The target was the IrrE N-terminal-like domain-containing protein from Butyrivibrio hungatei.

Target sequence: MRDFKVNICGVPHEVVFKDDSFTACETHFGEIKYKECKITLSTGMPPEMEKQTLIHEMVHGFFTHLGYNNLAGDEVLVQSLAQAMAQSFEVKKEL

Starting antibody Fv, with heavy (HC) and light (LC) chains each numbered sequentially: VH: EVQLVESGGGLVQPGRSLTLSCGASGFTFRIYFMHWVRQAPGKGLEWVSGIISFNSFAGYADSVKGRFIISRDNAKNSLYLHMRSLTAEDTALYYCAKEAWHFHRKSSGLDYWGQGTLVTVSS VL: QSVLTQPPSVSAAPGQKVAISCSGSTSIIGKRGVSWYQQFPGTAPKLLLYDNNKHPSGIPDRFSGSKSGTSATLGITGLQTGDEAVYFCSTSDFRHLRVLFGGGTKLTVL

The predicted pose of the binder on its target:
Amino acid sequence: MRDFKVNICGVPHEVVFKDDSFTACETHFGEIKYKECKITLSTGMPPEMEKQTLIHEMVHGFFTHLGYNNLAGDEVLVQSLAQAMAQSFEVKKEL
Amino acid sequence: EVQLVESGGGLVQPGRSLTLSCGASGFTFRIYFMHWVRQAPGKGLEWVSGIISFNSFAGYADSVKGRFIISRDNAKNSLYLHMRSLTAEDTALYYCAKEAWHFHRKSSGLDYWGQGTLVTVSS
Amino acid sequence: QSVLTQPPSVSAAPGQKVAISCSGSTSIIGKRGVSWYQQFPGTAPKLLLYDNNKHPSGIPDRFSGSKSGTSATLGITGLQTGDEAVYFCSTSDFRHLRVLFGGGTKLTVL
């Protein structure tokens, strides 16, 4: 079972997995769409890469929902935080 | 400025082991995937190995699988290639290369390369 | 084993244009982004294009890329003597971190 939800600043986001035949996953590992409250992840990633990619999208969401749009656009910062958080935390997944 | 500096190459006899190093600077090394690519004299490029941002997952070319081990030390901004059971077919200039990570893209290419370190396997 | 096939050489005069092909399978090229590298003698390769047609900073527009089916093409217009180099195509498989290179195409500018 792959589909689940994650909370981002109190807002549930659906996490869905798509293979590289879908536009969102054809060229990208992951994507967050705020208006849809959806995170799309590519199938076939190694588990450690999948975890980092999910947290990367969630950090984009954290900064955006908290009103730090400049930080949300800093991809080096976002990935650095995602990597650090992946090593220290587990993602709370809800059904 | 991004810099990748390979070292540890040299002349070795067949069957021996050698460890290559790559020192990285000018970028946030710990978040980027890294690769080793080799080029035999007068030949094309051959991918050897790649590693994600930490030591839990790596890929290898079939020609080196089981003999080579890639690793990284993010505290030292260093990439390593541990080579065992070397043969003449391993003679090449070995490049350290950084994968470009264009914000979630699967195909970013290798945007920075070192100048290489030469490994010669000869009796 | 997956293989990317390039012509061994191409040539054209200064000011002309040239196309360098890179052929593979659906699983190699059809489903994956293609990168192109330029290598001058005695130097490391330089990333010229990524994700089929995207430019790194500093790459002029006269270098272009396209992909159709199982074939990718590097186009170079307004050829200069300084474009004489070997050009490699490449694809990657993120699931195995595997990178494939074509055999390279030597461009001669006459």

All structures and outcomes here were computational predictions, and none was tested experimentally.

The first variant combined HC S53T, HC A58T and LC F94Y, and its predicted consequence for complex formation was negligible. In CDR-H2, HC Ser53 had hydrogen-bonded to target Gln52 and Gln83; threonine kept the Gln52 bond but only packed against Gln83. HC position 58 made no stable contact either way. In CDR-L3, LC Tyr94 still lay against target Phe29, reached Met45, and hydrogen-bonded to Asp20 and the Thr43 backbone. These additions brought no net benefit, so the starting design remained the reference, the best so far.

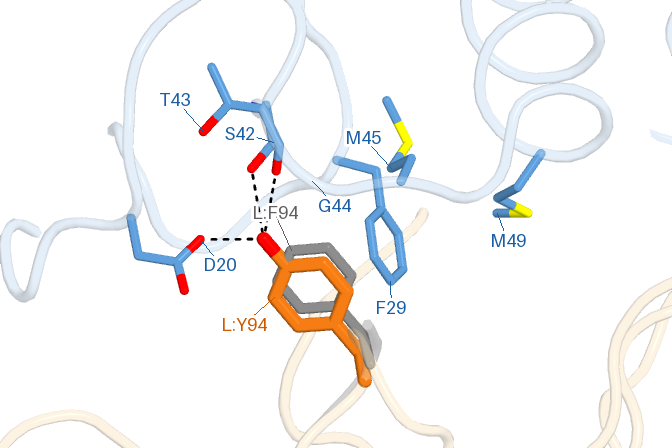
LC F94Y near target Asp20, Phe29, Thr43 and Met45, with the old side chain gray, the new one orange and target residues blue. These views use one predicted model apiece and draw its polar contacts as dashes; some don't hold up in repeat predictions, and the text doesn't count them.

In the LC R32F variant, the predicted interaction with the target was preserved. Neither arginine nor phenylalanine at this CDR-L1 position held a contact. Elsewhere, the salt bridge to target Asp20 passed from LC Arg95 to HC Lys106, and LC Arg95 lost its bond to the target's Thr43 backbone. One cation may have stood in for the other. The change was not kept.

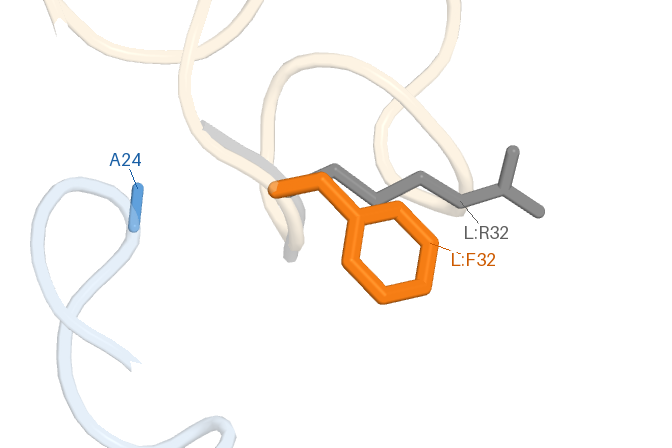
LC R32F with target Ala24.

Per the model, binding after HC F33W and LC F94Y moved neither up nor down. In CDR-H1, the larger HC Trp33 retained phenylalanine's contact with target Met49 and extended to Phe29. This time LC Tyr94 only packed on target Phe29, suggesting that its earlier hydrogen bonds were not robust. The reference stood.

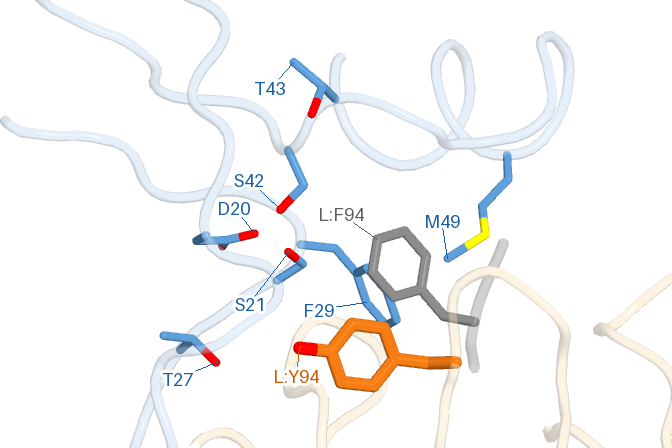
LC F94Y among target Asp20, Phe29, Ser42 and Thr43.

Together, HC S56T, LC D51P and LC R95H were expected to leave affinity intact. HC Thr56 in CDR-H2 turned a glancing contact with target Glu48 into packing and a hydrogen bond, while LC Pro51 in CDR-L2 gave up a marginal contact with target Thr27. LC His95 in CDR-L3 still engaged the target's Thr43 backbone and Gly44 but lacked arginine's salt bridge to Asp20. Either these effects cancelled or each mattered little, and none of the changes was retained.

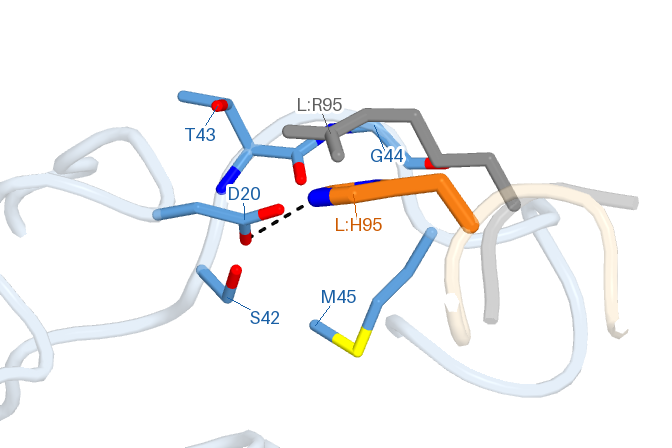
LC R95H beside target Asp20, Thr43 and Gly44.

What HC T28N and HC R105N did to predicted binding was weaken it. HC Arg105 in CDR-H3 had packed against target His28, whereas the shorter asparagine only grazed His28 and Glu75. In CDR-H1, HC Asn28 lost threonine's faint contacts with target Val76 and Ser80, and nearby HC Ile31 came off Val76. Lost packing in either loop could have been responsible, and both changes were dropped.

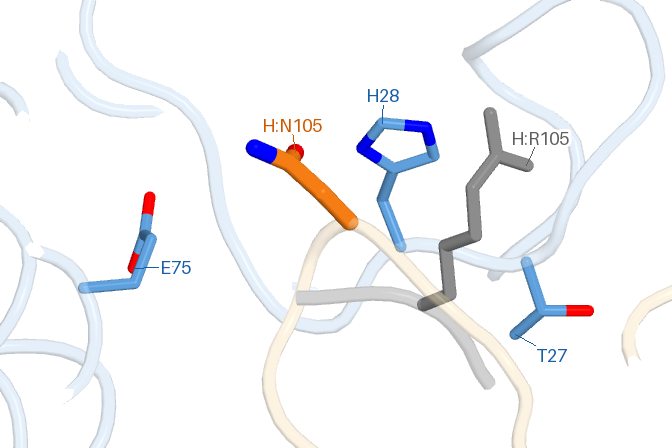
HC R105N with target Thr27, His28 and Glu75.

The combination of HC I31T, HC K106M and LC F94I severely compromised predicted affinity. The antibody could no longer be placed reliably on the target, so only the old contacts were informative. HC Ile31 had rested on target Val76 and Gln79, and LC Phe94 on target Phe29. HC Lys106 in CDR-H3 had run along the target from Glu26 to Phe29, hydrogen-bonding to Ser42 and the backbones of Cys25 and Thr27. Methionine lacks lysine's amino group, which made that change a natural suspect, but the other two also reduced hydrophobic side chains at the interface. All were discarded.

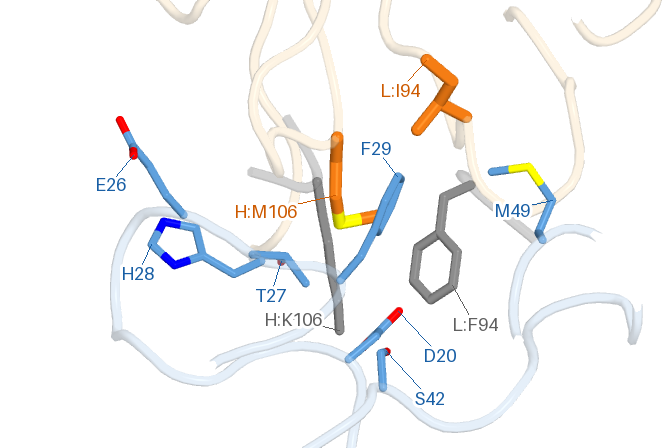
HC K106M and LC F94I around target Asp20, Thr27, His28, Phe29 and Ser42.

For HC H104I, the computed effect on complex formation was essentially nil. The CDR-H3 histidine had hydrogen-bonded to target His60; isoleucine could not, and packed on His56 and Glu75 instead. Packing apparently made up for the polar contact in this background, and histidine stayed.

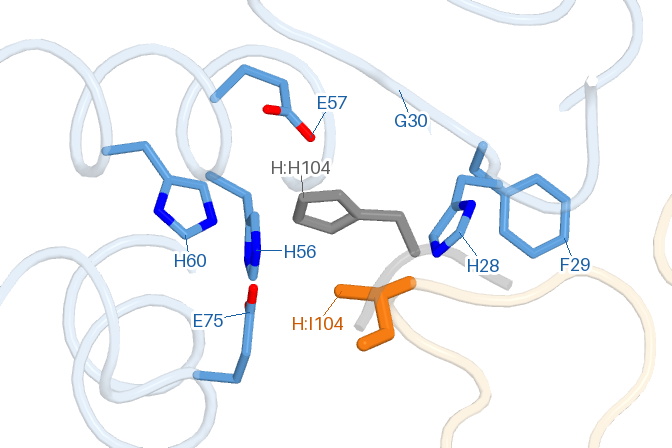
HC H104I near target His56, His60 and Glu75.

In the variant carrying HC R30H, HC F54Y and LC F94W, the predicted interaction was strengthened. HC His30 in CDR-H1 kept the backbone hydrogen bond to target Gln83 and added a bond to Ser80. HC Tyr54 in CDR-H2 spread from target Gln52 onto Gln83 and Gln87, a polar helical surface well suited to a ring bearing a hydroxyl. LC Trp94 covered target Asp20, Gly44 and Met45 as well as Phe29, and hydrogen-bonded to Asp20. HC Ile52 also settled on target Met49, and HC Lys106 formed a salt bridge with target Asp20. Broader coverage plausibly explained the gain, though no single change could be credited. This became the reference.

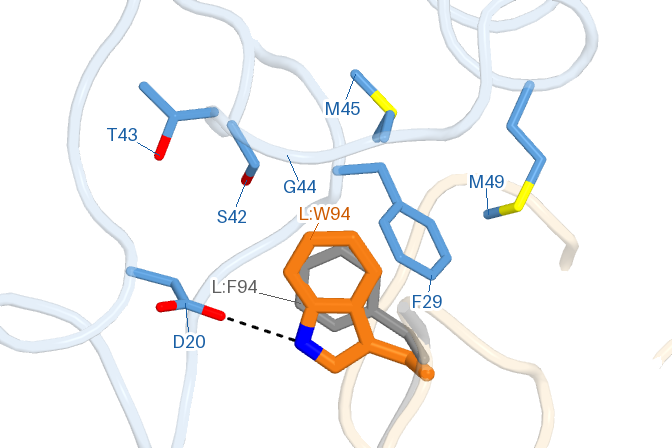
LC F94W with target Asp20, Phe29, Gly44 and Met45.

Modelled binding after HC Y54N and LC R95N stayed level with the new reference. HC Asn54 left the target's glutamines and hydrogen-bonded to Glu48. LC Asn95 kept only the packing on target Gly44, and LC Trp94 also let go of target Asp20. This suggested that the light chain's links to Asp20 were dispensable and that HC position 54 had an alternative partner. Neither change was adopted.

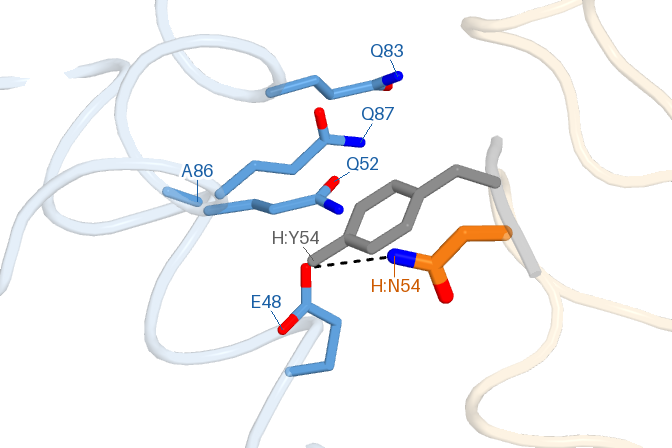
HC Y54N amid target Glu48, Gln52, Gln83 and Gln87.

HC F103L was expected to lower affinity. This CDR-H3 phenylalanine, which had touched target Glu75 in the starting design, lay against Met49, Gln52, Thr53 and Gln79 in the reference. Leucine no longer reached Thr53. HC Ser53 also lost its bond to target Gln52, and HC Tyr54 its packing on target Gln83, despite new hydrogen bonds elsewhere. Since the change was made alone, the likely reading was that this site between helices needed the size and flatness of the ring. Phenylalanine was retained.

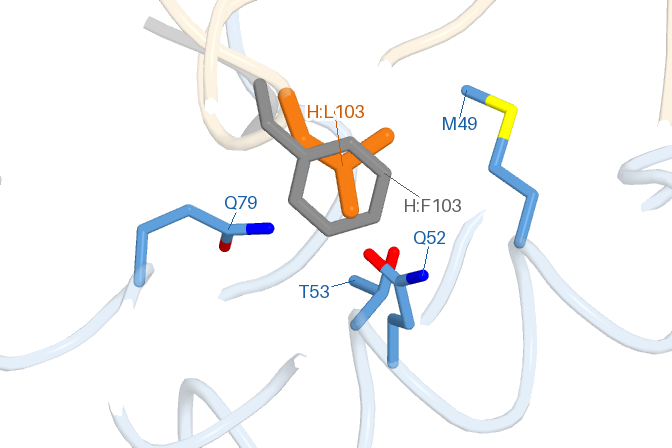
HC F103L against target Met49, Gln52, Thr53 and Gln79.

What HC F57Y did to computed binding was leave it as it was. The CDR-H2 ring stayed on target Pro46 and, as tyrosine, also touched Glu48 and Met49, while LC Trp94 lost its packing on target Asp20. The hydroxyl found no hydrogen-bond partner, which may be why it added nothing. The reference was unchanged.

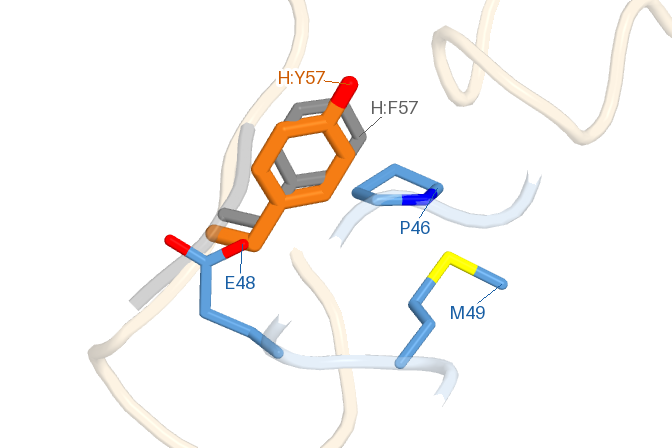
HC F57Y beside target Pro46, Glu48 and Met49.

The pair HC Y54S and LC K54D spared predicted affinity. Like asparagine before it, HC Ser54 traded the target's glutamines for a hydrogen bond to Glu48, which HC Ser56 now bonded as well. HC His30 lost its bond to target Ser80, and LC Arg95 gained a salt bridge to target Asp19. The charge reversal in CDR-L2 involved no direct contact. A small polar residue again seemed a workable substitute for HC Tyr54, but the variant was not carried forward.

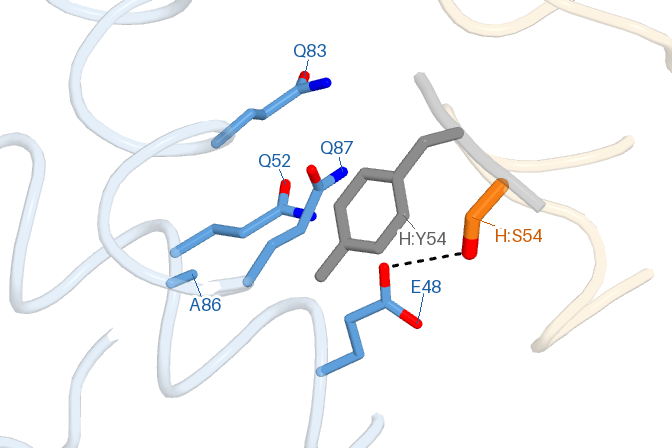
HC Y54S with target Glu48, Gln52, Gln83 and Gln87.

With HC I31A and HC I52P, the predicted consequence for complex formation was a loss. HC Ala31 merely brushed target Val76, Gln79 and Gln83, where isoleucine had packed on Val76 and Gln79. HC Pro52 left target Met49 altogether, and its constrained backbone may have disturbed CDR-H2. Each change removed hydrophobic contact, so the blame could not be divided, and both isoleucines stayed.

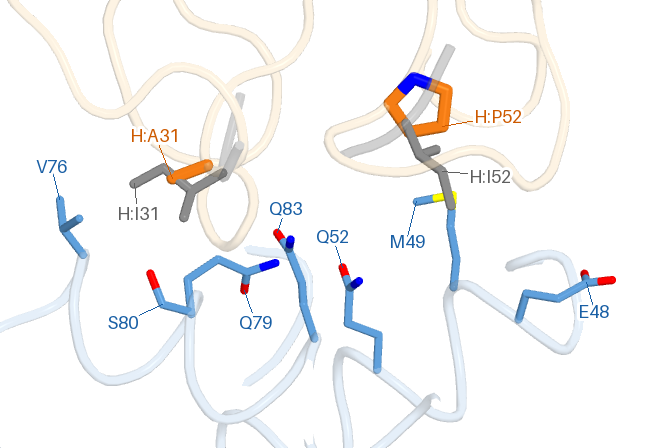
HC I31A and HC I52P near target Met49, Val76, Gln79 and Gln83.

In the variant with LC R32F and LC G33F, the modelled interaction grew stronger. The contacts hardly explained this: in CDR-L1, LC Phe32 made no stable contact, LC Phe33 only skimmed target Thr27, and LC Trp94 actually lost its hold on target Asp20. LC R32F alone had been neutral in the starting design, which pointed tentatively to LC G33F, perhaps because replacing glycine stiffened the loop. Both changes entered the reference.

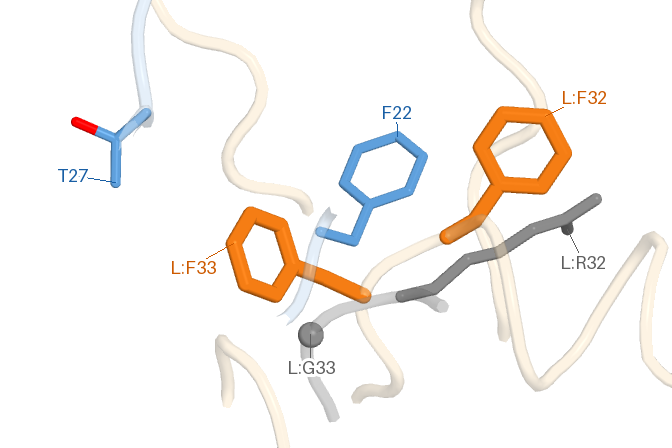
LC G33F and LC R32F with target Phe22 and Thr27.

Per the model, binding moved upward after HC S53T, made on its own. Threonine kept serine's hydrogen bonds to target Gln52 and Gln83 and added packing on Gln83, as might be expected from a methyl group beside the same hydroxyl. HC His104 also gained bonds to target Glu57 and the Gly30 backbone. In the first variant, the same change had lost the Gln83 bond and shown no benefit, so its value probably depended on its surroundings. This variant became the reference.

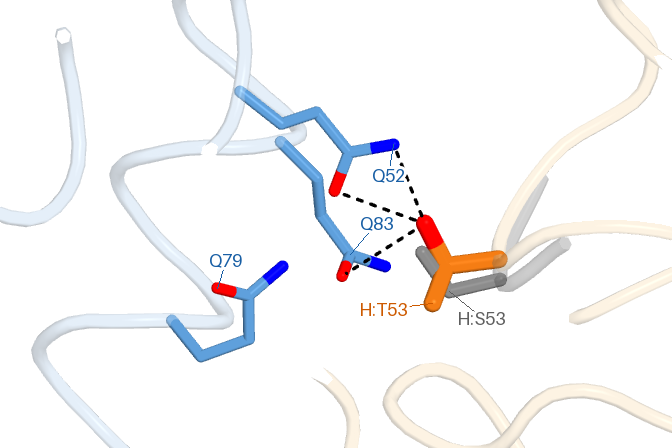
HC S53T among target Gln52, Gln79 and Gln83.

LC I29L was expected to leave affinity intact. Neither isomer at this CDR-L1 position held a contact with the target, consistent with a conservative swap outside the interface. Isoleucine was kept.

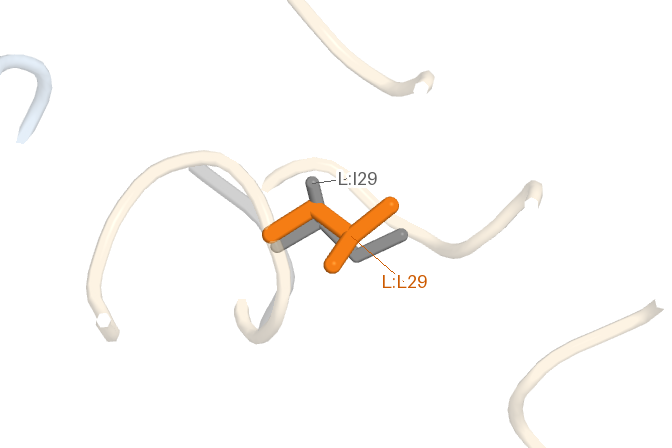
LC I29L, with no target residue close enough to be drawn.

What LC K31I did to predicted binding was also next to nothing. The CDR-L1 lysine had grazed target Asp19 and Ser21, and isoleucine packed on Ser21, while HC Ile31 picked up target Ser80. The small patch at Ser21 was presumably too peripheral to matter, and the reference stood.

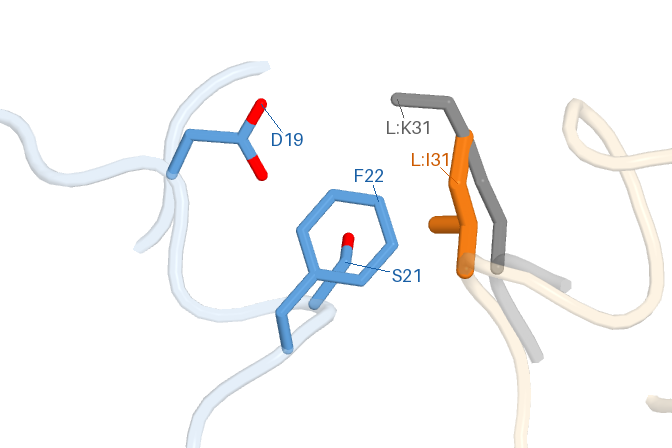
LC K31I near target Asp19, Ser21 and Phe22.

The pair HC T28D and HC F33I boosted predicted affinity. HC Asp28 only grazed target Val76, as threonine had, and HC Ile33 gave up phenylalanine's contact with target Met49. The one addition was HC Ile31 packing on target Ser80. CDR-H1 may have seated better against that helix, but the contacts neither accounted well for the gain nor separated the two changes. Both were carried forward.

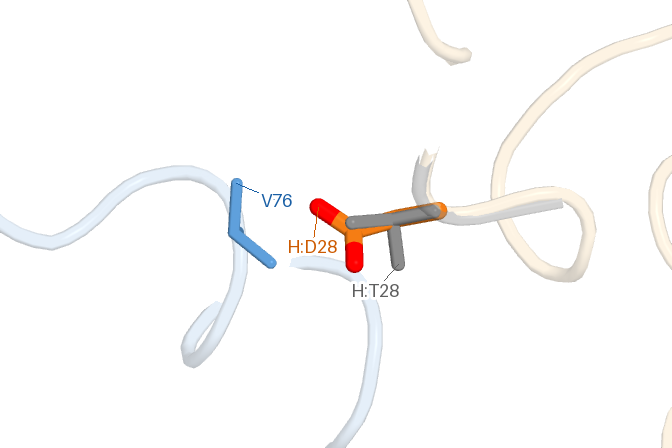
HC T28D with target Val76.

This variant was the best overall, with a confidently modelled interface and predicted binding far better than at the start. It carried HC T28D, R30H, F33I, S53T and F54Y, together with LC R32F, G33F and F94W.

Final sequence: VH: EVQLVESGGGLVQPGRSLTLSCGASGFDFHIYIMHWVRQAPGKGLEWVSGIITYNSFAGYADSVKGRFIISRDNAKNSLYLHMRSLTAEDTALYYCAKEAWHFHRKSSGLDYWGQGTLVTVSS VL: QSVLTQPPSVSAAPGQKVAISCSGSTSIIGKFFVSWYQQFPGTAPKLLLYDNNKHPSGIPDRFSGSKSGTSATLGITGLQTGDEAVYFCSTSDWRHLRVLFGGGTKLTVL

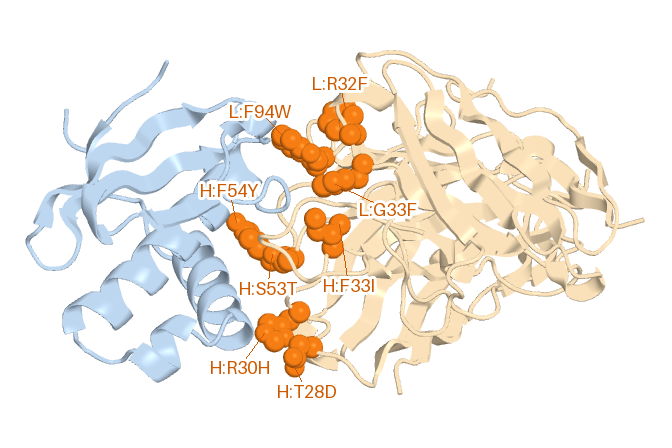
The whole final complex, with the target pale blue, the binder pale orange and side chains that differed from the start as orange spheres.

Taken together, the predictions favored a heavy chain spread across the target's helices. The clearest preferences, each from a single change, were phenylalanine over leucine at HC 103, against target Met49, Gln52 and Gln79, and threonine over serine at HC 53, when it could bond to both target Gln52 and Gln83. Combined changes supported isoleucines at HC 31 and 52, over target Val76 and Met49 respectively, and histidine at HC 30 beside target Ser80. HC 54 accepted an aromatic ring or a small polar residue, and HC 57 either phenylalanine or tyrosine on target Pro46.

Along the target's Thr27 to Phe29 stretch, the favored design kept long basic side chains at HC 105 and 106, with HC Lys106 reaching target Asp20 and Ser42, and HC His104 bonding to target His56 and Glu57. It placed a large aromatic at LC 94 over target Phe29 and Met45, and phenylalanine at LC 33 on target Thr27. The predictions argued against trimming HC 103 and, less directly, against shrinking HC 31 or 105, putting proline at HC 52, or removing the HC 106 charge or the LC 94 ring. They gave little reason to pursue extra peripheral contacts or light-chain bonds to target Asp20.